# Nanobody variants against a bacterial TfoX/Sxy family protein

A lysine, with an oppositely charged glutamate as its next neighbor, stands out on a helical stretch of the target, a bacterial TfoX/Sxy family protein. The binder is a 115-residue nanobody (VHH), numbered sequentially along its chain and not by an antibody convention. All structures and all shifts in binding described here are computed, and none has been checked by experiment.

Target sequence: MDTAERYATVVKALRRSRGVTTDAKGGFGTGALKTNDRIFAMLASGDRFVVKLPRSRVDALVDAGEGERYDPRHDGRLMKEWLVVGSRDGARWLALAKEALQFVRG

Starting nanobody sequence: QVQLQESGGGLVQAGGSLRLSCAVSGISVSSAIMYWYRQAPGKQRELVAIILPDGFIYYADSAKGRFTISRDNTKNTVYLQMDNLKPEDTAVYYCNAYNPDGFYWGQGTQVTVSS

Here is the predicted structure of the unmutated complex.
């Protein structure tokens, strides 16, 4: 299963959740996942799966070797509440996206 | 004041079982994301299991098929049932909670699995 297919599986699972939307103009399962008009998970350039999590959770995951901080412009400006997920496990992606939804939903 | 208190750790022979408890006060386990982590000597802390408010459960590969996370909303307690324990499971196990108000850790409980 390639990265786009893995991400589409996450989108399919979460679009049933209350208040979750996507702006997938590029086809089914390709747009960012949003709640209350805020992105909480997306497939970024370079096949990077990124999720929005509390800073302390991002720190813990990076320290555990499960990902790295997101640098959207590749210029060294690291986002403190965004994790680039290191795992290629679709079930792990779904778990992290659900954590992100909980965080952003409030 | 939010408190997480782990218990149920101890010394057990390989192949044995333990049930860890995380008694929580100050927040509801039904509305928080609840985690179990562990940290072996000289290693980084690693995720073991997650249970979300909606009942979704995730297990790390090291835990799949051997460990079971659950929660009891009436006792405000989260559990980790650990079966078929191996020496590699020796670690301090931590309960951890997240809700919009904060991110909270317990003090940990030692699990030691002898060969």
């Amino acid at each position: 299963m390639d990265t786009a297919e893995r991400y589409a599986t996450v989108v399919k699972a979460l679009r049933r959740s209350r208040g979750v939307t996507t702006d997938a103009k590029g086809g089914f399962g390709t747009g960012a996942l949003k709640t209350n008009d805020r992105i909480f998970a997306m497939l970024a350039s370079g096949d990077r799966f990124v999720v929005k999590l509390p800073r302390s959770r991002v720190d813990a995951l990076v320290d555990a070797g499960e990902g790295e901080r997101y640098d959207p412009r590749h210029d060294g400006r690291l986002m403190k509440e965004w994790l680039v997920v290191g795992s290629r496990d679709g079930a792990r992606w779904l778990a992290l996206a659900k954590e992100a939804l909980q965080f952003v939903r409030g | 004041q939010v408190q997480l208190q782990e218990s149920g750790g101890g010394l057990v022979q390989a192949g044995g079982s333990l049930r860890l408890s995380c008694a929580v006060s100050g927040i509801s386990v039904s509305s928080a994301i609840m985690y179990w982590y562990r940290q072996a000597p000289g290693k980084q802390r690693e995720l073991v299991a997650i249970i979300l408010p909606d009942g979704f459960i995730y297990y790390a590969d090291s835990a799949k098929g051997r460990f079971t996370i659950s929660r009891d909303n009436t006792k405000n307690t989260v559990y980790l049932q650990m079966d078929n324990l191996k020496p590699e499971d020796t670690a301090v196990y931590y309960c951890n909670a997240y809700n919009p108000d904060g991110f909270y850790w317990g003090q940990g409980t030692q699990v030691t699995v002898s060969s």

The starting design has no reliably modelled placement on the target. Each variant is built on the best design so far and compared with it, and every substitution is in the nanobody.

## 1. Asp54 to Ser

Replacing Asp54 with Ser in CDR2 is predicted to weaken binding. The substitution trades a negative charge for a small hydroxyl group. Neither version docks convincingly, so no particular contact can be blamed, and the starting design is kept.

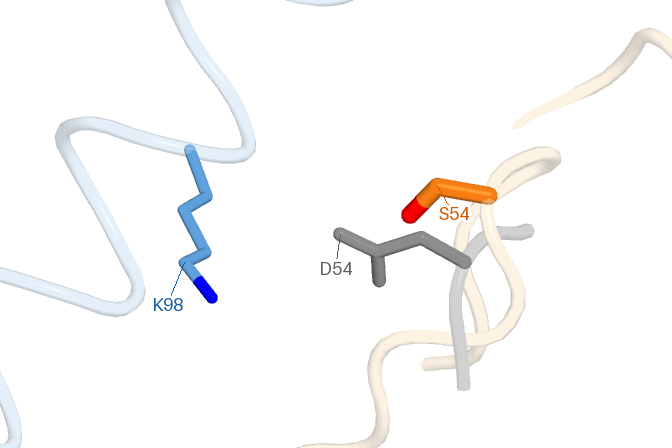
Asp54 to Ser near target Lys98, with the old side chain in gray, the new one in orange and the target's residues in blue. Here and below, any dashes link polar atoms that lie close in one sampled model; the text follows the consensus of the predictions, so the two can differ.

## 2. Asp101 to Lys

With Asp101 changed to Lys in CDR3, predicted binding is essentially unchanged. Reversing this charge leaves the nanobody's placement as uncertain as before, and the substitution is not adopted at this stage.

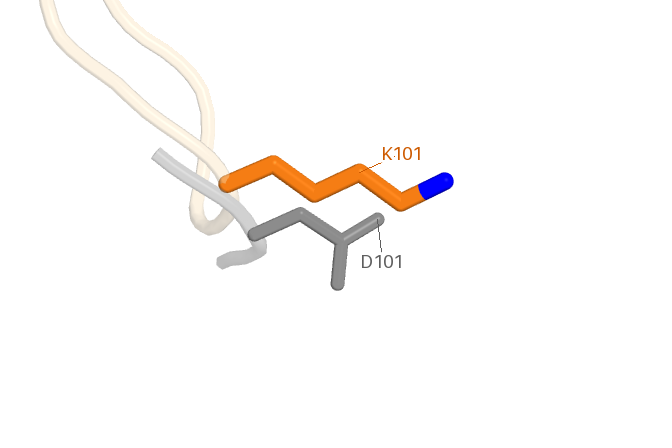
Asp101 to Lys, with no target residue near enough to be drawn.

## 3. Tyr58 to Phe and Phe103 to Val

Tyr58 to Phe in CDR2, combined with Phe103 to Val in CDR3, is computed to be unfavorable. The first removes a hydroxyl, and the second swaps an aromatic ring for a short branched group. Their effects cannot be separated, and there is no dependable complex to interpret. Both are discarded.

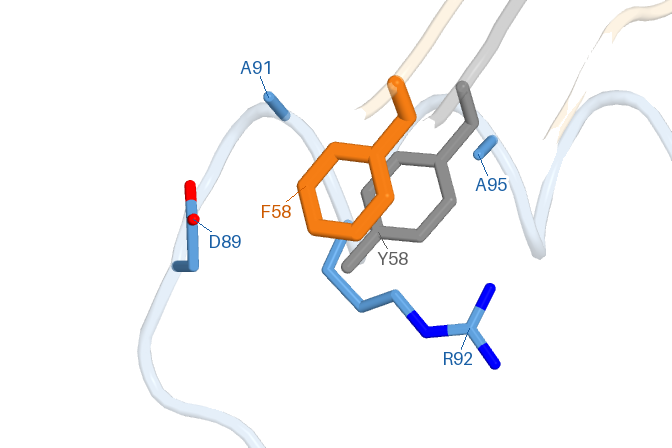
Tyr58 to Phe, shown with target Asp89, Ala91, Arg92 and Ala95.

## 4. Phe103 to Gly

When Phe103 alone becomes Gly, the modelled interaction gets weaker. Losing the side chain removes nonpolar surface and may loosen CDR3, although neither design sits on the target clearly enough to show a cause. Phe103 stays.

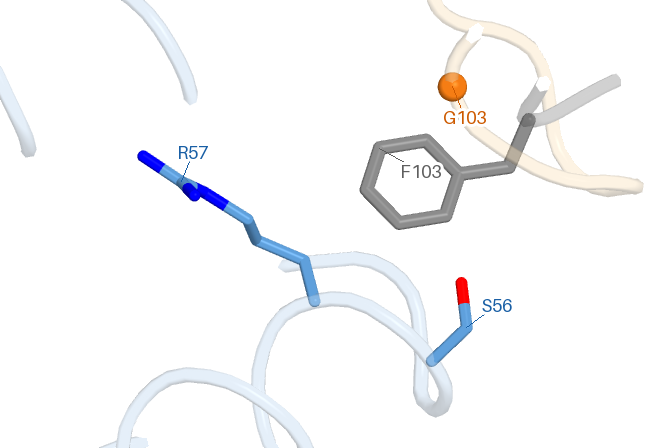
Phe103 to Gly, shown with target Ser56 and Arg57.

## 5. Ser31 to Thr

Ser31 to Thr in CDR1 leaves predicted binding about where it was. Threonine keeps the hydroxyl and adds a methyl group, a small change that does not settle the nanobody onto the target. The starting design remains the best so far.

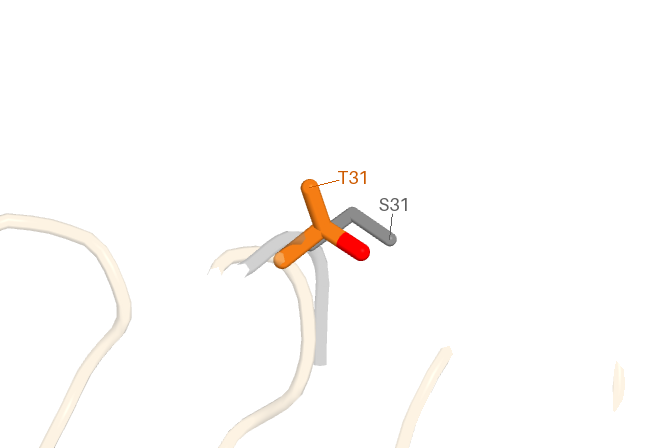
Ser31 to Thr, with no target residue within drawing range.

## 6. Leu52 to Phe and Asp101 to Lys

Leu52 to Phe in CDR2, together with Asp101 to Lys in CDR3, is predicted to strengthen binding greatly. A well-defined complex now appears, in which Phe52 rests against target Ala95, Lys98 and Glu99. Lys101 makes no lasting contact with the target.

A broad, flat ring plausibly suits this helix, since the small alanine leaves room and the lysine and glutamate offer nonpolar stems beneath their charged tips. Lys101 alone made no difference in variant 2, so the gain appears to need Phe52, either by itself or in concert with Lys101. Both substitutions are carried forward.

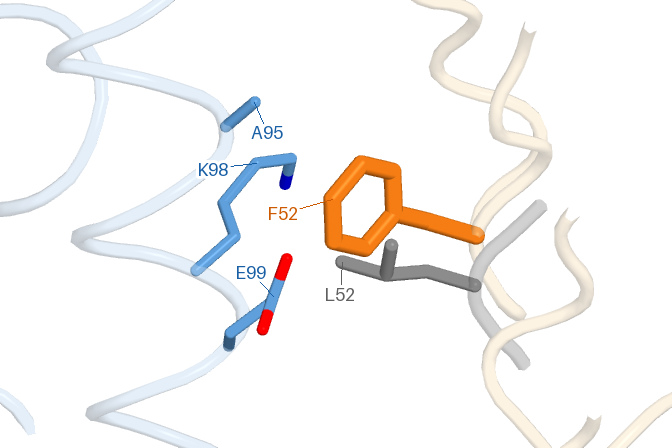
Leu52 to Phe, shown with target Ala95, Lys98 and Glu99.

## 7. Asp54 to Val and Tyr58 to Phe

Predicted binding is sharply reduced by the CDR2 pair Asp54 to Val and Tyr58 to Phe. In the best design so far, Asp54 forms a salt bridge with target Lys98, and Tyr58 lies against target Ala91, Arg92 and Ala95. The variant has no clear docking position. Valine cannot pair with a lysine's charge, and phenylalanine keeps the ring but lacks the hydroxyl. Either loss could contribute, and neither substitution is kept.

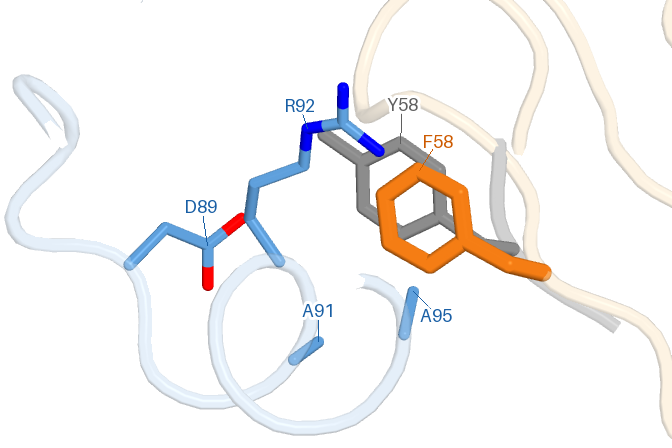
Tyr58 to Phe beside target Asp89, Ala91, Arg92 and Ala95.

## 8. Pro53 to Thr and Tyr58 to Lys

Changing Pro53 to Thr and Tyr58 to Lys, both in CDR2, makes the modelled interaction much weaker. Pro53 only grazes target Gln102, whereas Tyr58 covers the Ala91, Arg92 and Ala95 patch, and the variant can no longer be placed reliably. Lysine would bring a flexible, positive chain close to target Arg92, while threonine may relax a loop that proline holds in shape. The pair is dropped without showing which matters more.

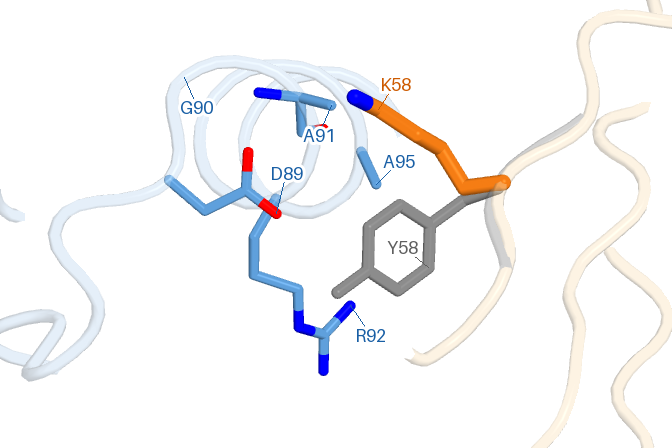
Tyr58 to Lys, with the variant overlaid on the earlier design's pose, shown with target Asp89, Gly90, Ala91, Arg92 and Ala95.

## 9. Phe52 to Pro

Phe52 to Pro is computed to be strongly unfavorable. The ring that lay on target Ala95, Lys98 and Glu99 is gone, and so is the defined binding arrangement. Proline has little reach and restricts the backbone, here directly before Pro53. Taken with the earlier leucine, this suggests that nonpolar character is not enough and that the larger aromatic surface matters. Phe52 is retained.

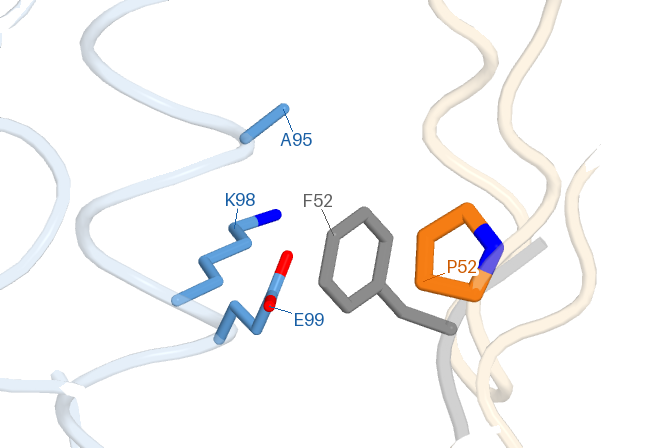
Phe52 to Pro, shown with target Ala95, Lys98 and Glu99.

## 10. Tyr58 to Gly

Substituting Gly for Tyr58 is predicted to weaken binding severely. Glycine has no side chain to lay against target Ala91, Arg92 and Ala95, and the nanobody's position again becomes uncertain. As a single substitution, this shows that Tyr58 matters in its own right, probably through its packing, though it does not settle the role of the hydroxyl. The tyrosine stays.

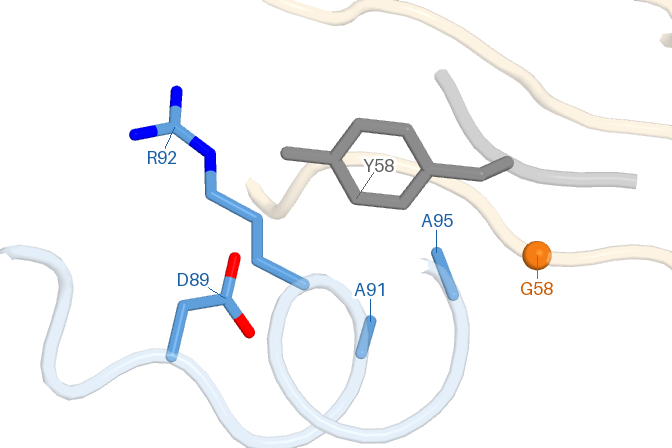
Tyr58 to Gly, shown with target Asp89, Ala91, Arg92 and Ala95.

## 11. Pro100 to Gly

With Pro100 replaced by Gly in CDR3, the modelled interaction gets much stronger. Pro100 leans on Gly106, the last residue of the target chain, while Gly100 merely brushes target Gln102. So slight a contact does not account for the gain. One possibility is that removing proline's rigid ring lets CDR3 adopt a shape that fits the target better. This variant becomes the best design so far.

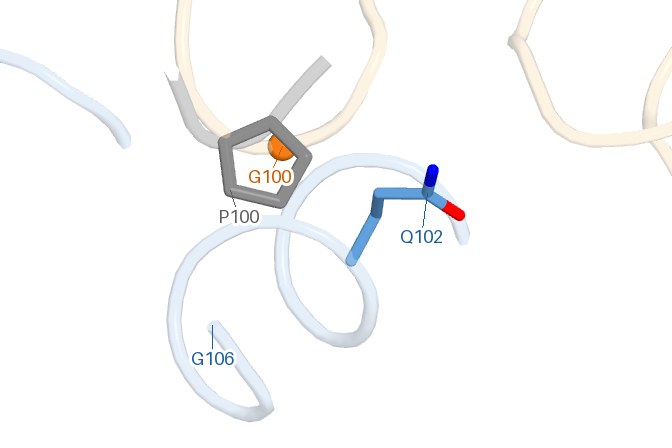
Pro100 to Gly, shown with target Gln102 and Gly106.

## 12. Gly102 to Ser

Predicted binding is improved when nanobody Gly102 becomes Ser in CDR3. Neither residue engages the target persistently, and the neighboring nanobody Phe103 actually loses its packing against target Pro54. The contacts therefore leave the result unexplained, although serine may steady the loop by narrowing its backbone freedom. Ser102 is carried forward.

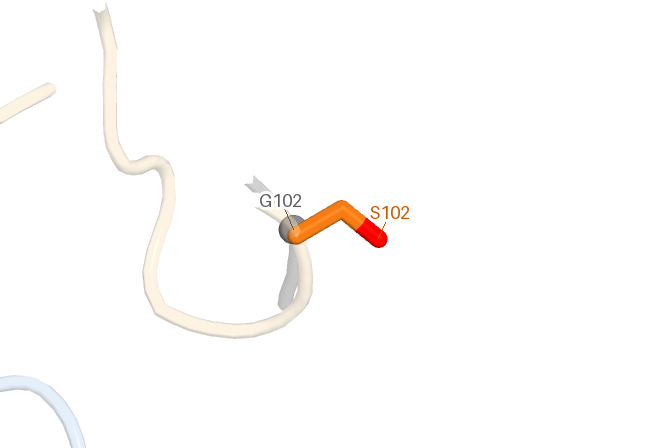
Gly102 to Ser, with no target residue close enough to appear.

## 13. Ser31 to Thr

Ser31 to Thr, now in the docked design, is computed to be roughly neutral. Both residues make a backbone hydrogen bond to target Gln102. A bond of this kind can survive a modest side-chain change, which may be why the extra methyl makes little difference. Ser31 is left in place.

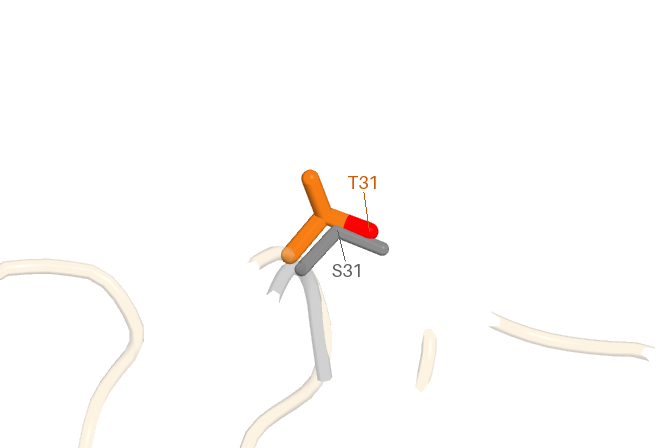
Ser31 to Thr, drawn without target residues because none is close enough.

## 14. Tyr98 to Trp

Enlarging Tyr98 to Trp in CDR3 is predicted to weaken binding substantially. Tryptophan lies against the same target residues as tyrosine, namely Pro54, Gln102 and Phe103. Elsewhere, however, the hydrogen bond from nanobody framework Gln44 to the backbone of target Asp63 disappears. The bulkier ring system may shift the whole nanobody, so that local packing survives at a cost to the wider interface. Tyr98 is kept.

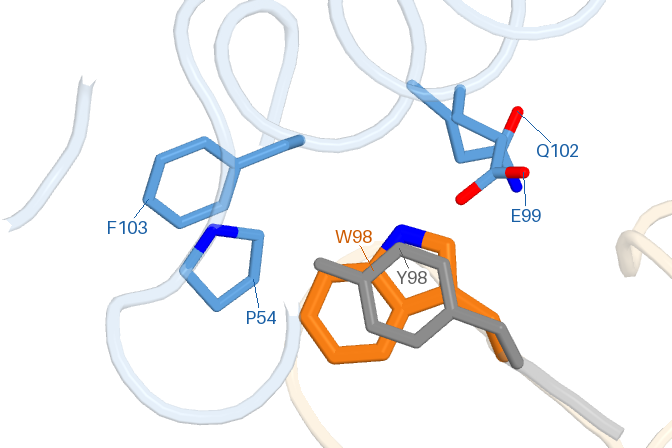
Tyr98 to Trp, shown with target Pro54, Glu99, Gln102 and Phe103.

## 15. Phe103 to Gln

Nanobody Phe103 to Gln leaves predicted binding greatly reduced. The phenylalanine presses against target Arg57, whereas glutamine finds no stable partner on the target. An aromatic face suits arginine's flat, charged head and its hydrocarbon stem, and a flexible amide probably cannot replace it. A need for the ring would also fit the earlier variants carrying Val or Gly here. The substitution is rejected.

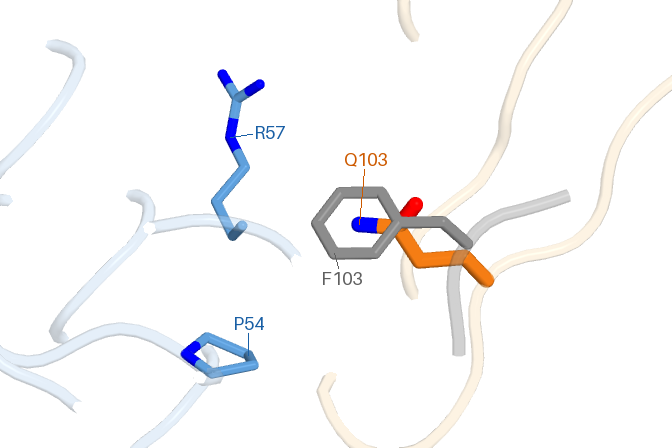
Phe103 to Gln, shown with target Pro54 and Arg57.

## 16. Pro53 to Gly and Asp54 to Thr

Together, Pro53 to Gly and Asp54 to Thr in CDR2 are computed to be highly unfavorable. Beforehand, Pro53 lightly touches target Gln102 and Asp54 pairs with target Lys98. Afterwards, no trustworthy complex is obtained. Threonine lacks the charge for that salt bridge, as did serine and valine, and glycine may make the loop too mobile. The two effects are not separated, and neither substitution is adopted.

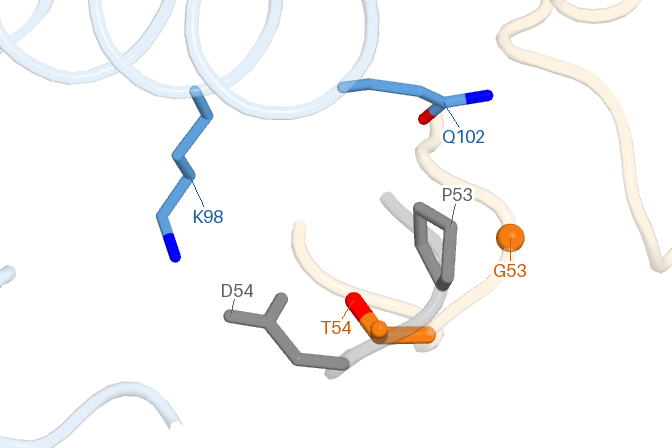
Asp54 to Thr and Pro53 to Gly, shown with target Lys98 and Gln102.

## The resulting design and the target's preferences

The best design overall is variant 12, which carries Leu52 to Phe, Pro100 to Gly, Asp101 to Lys and Gly102 to Ser. Its predicted binding is far stronger than that of the starting design, and its interface is modelled with confidence.

Final nanobody sequence: QVQLQESGGGLVQAGGSLRLSCAVSGISVSSAIMYWYRQAPGKQRELVAIIFPDGFIYYADSAKGRFTISRDNTKNTVYLQMDNLKPEDTAVYYCNAYNGKSFYWGQGTQVTVSS

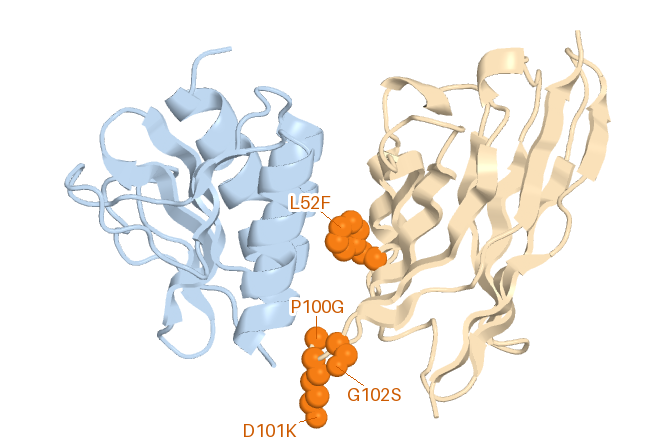
The whole final complex, with the target in pale blue, the nanobody in pale orange and the side chains that differ from the start as orange spheres.

The predictions favor aromatic side chains from CDR2 along the target helix that carries Lys98. Phe52 covers target Ala95 and Lys98, and Tyr58 covers Ala91, Arg92 and Ala95. Phe56, which was never varied, lies on Leu94, Ala95 and Lys98. An acidic residue at nanobody position 54 pairs with Lys98 and appears worth keeping, as does Pro53, although in the docked design both were changed only alongside another substitution.

In CDR3, the models prefer tyrosine at position 98, against target Pro54, Gln102 and Phe103, and phenylalanine at position 103, against target Arg57. Gly100 and Ser102 are favored despite little or no direct contact, perhaps through loop shape.

Further modelled contacts come from CDR1, where Ser31 bonds to target Gln102 and tolerates threonine, Ile33 packs against Glu99 and Gln102, and Tyr35 hydrogen-bonds to Glu99. In the framework, Tyr37 bonds to target Arg57 and Gln44 to the backbone of Asp63. Of these positions, only 31 was varied.

The predictions argue against removing the aromatic rings at nanobody positions 52, 58 or 103, neutralizing position 54, enlarging position 98 to tryptophan, or keeping proline at position 100.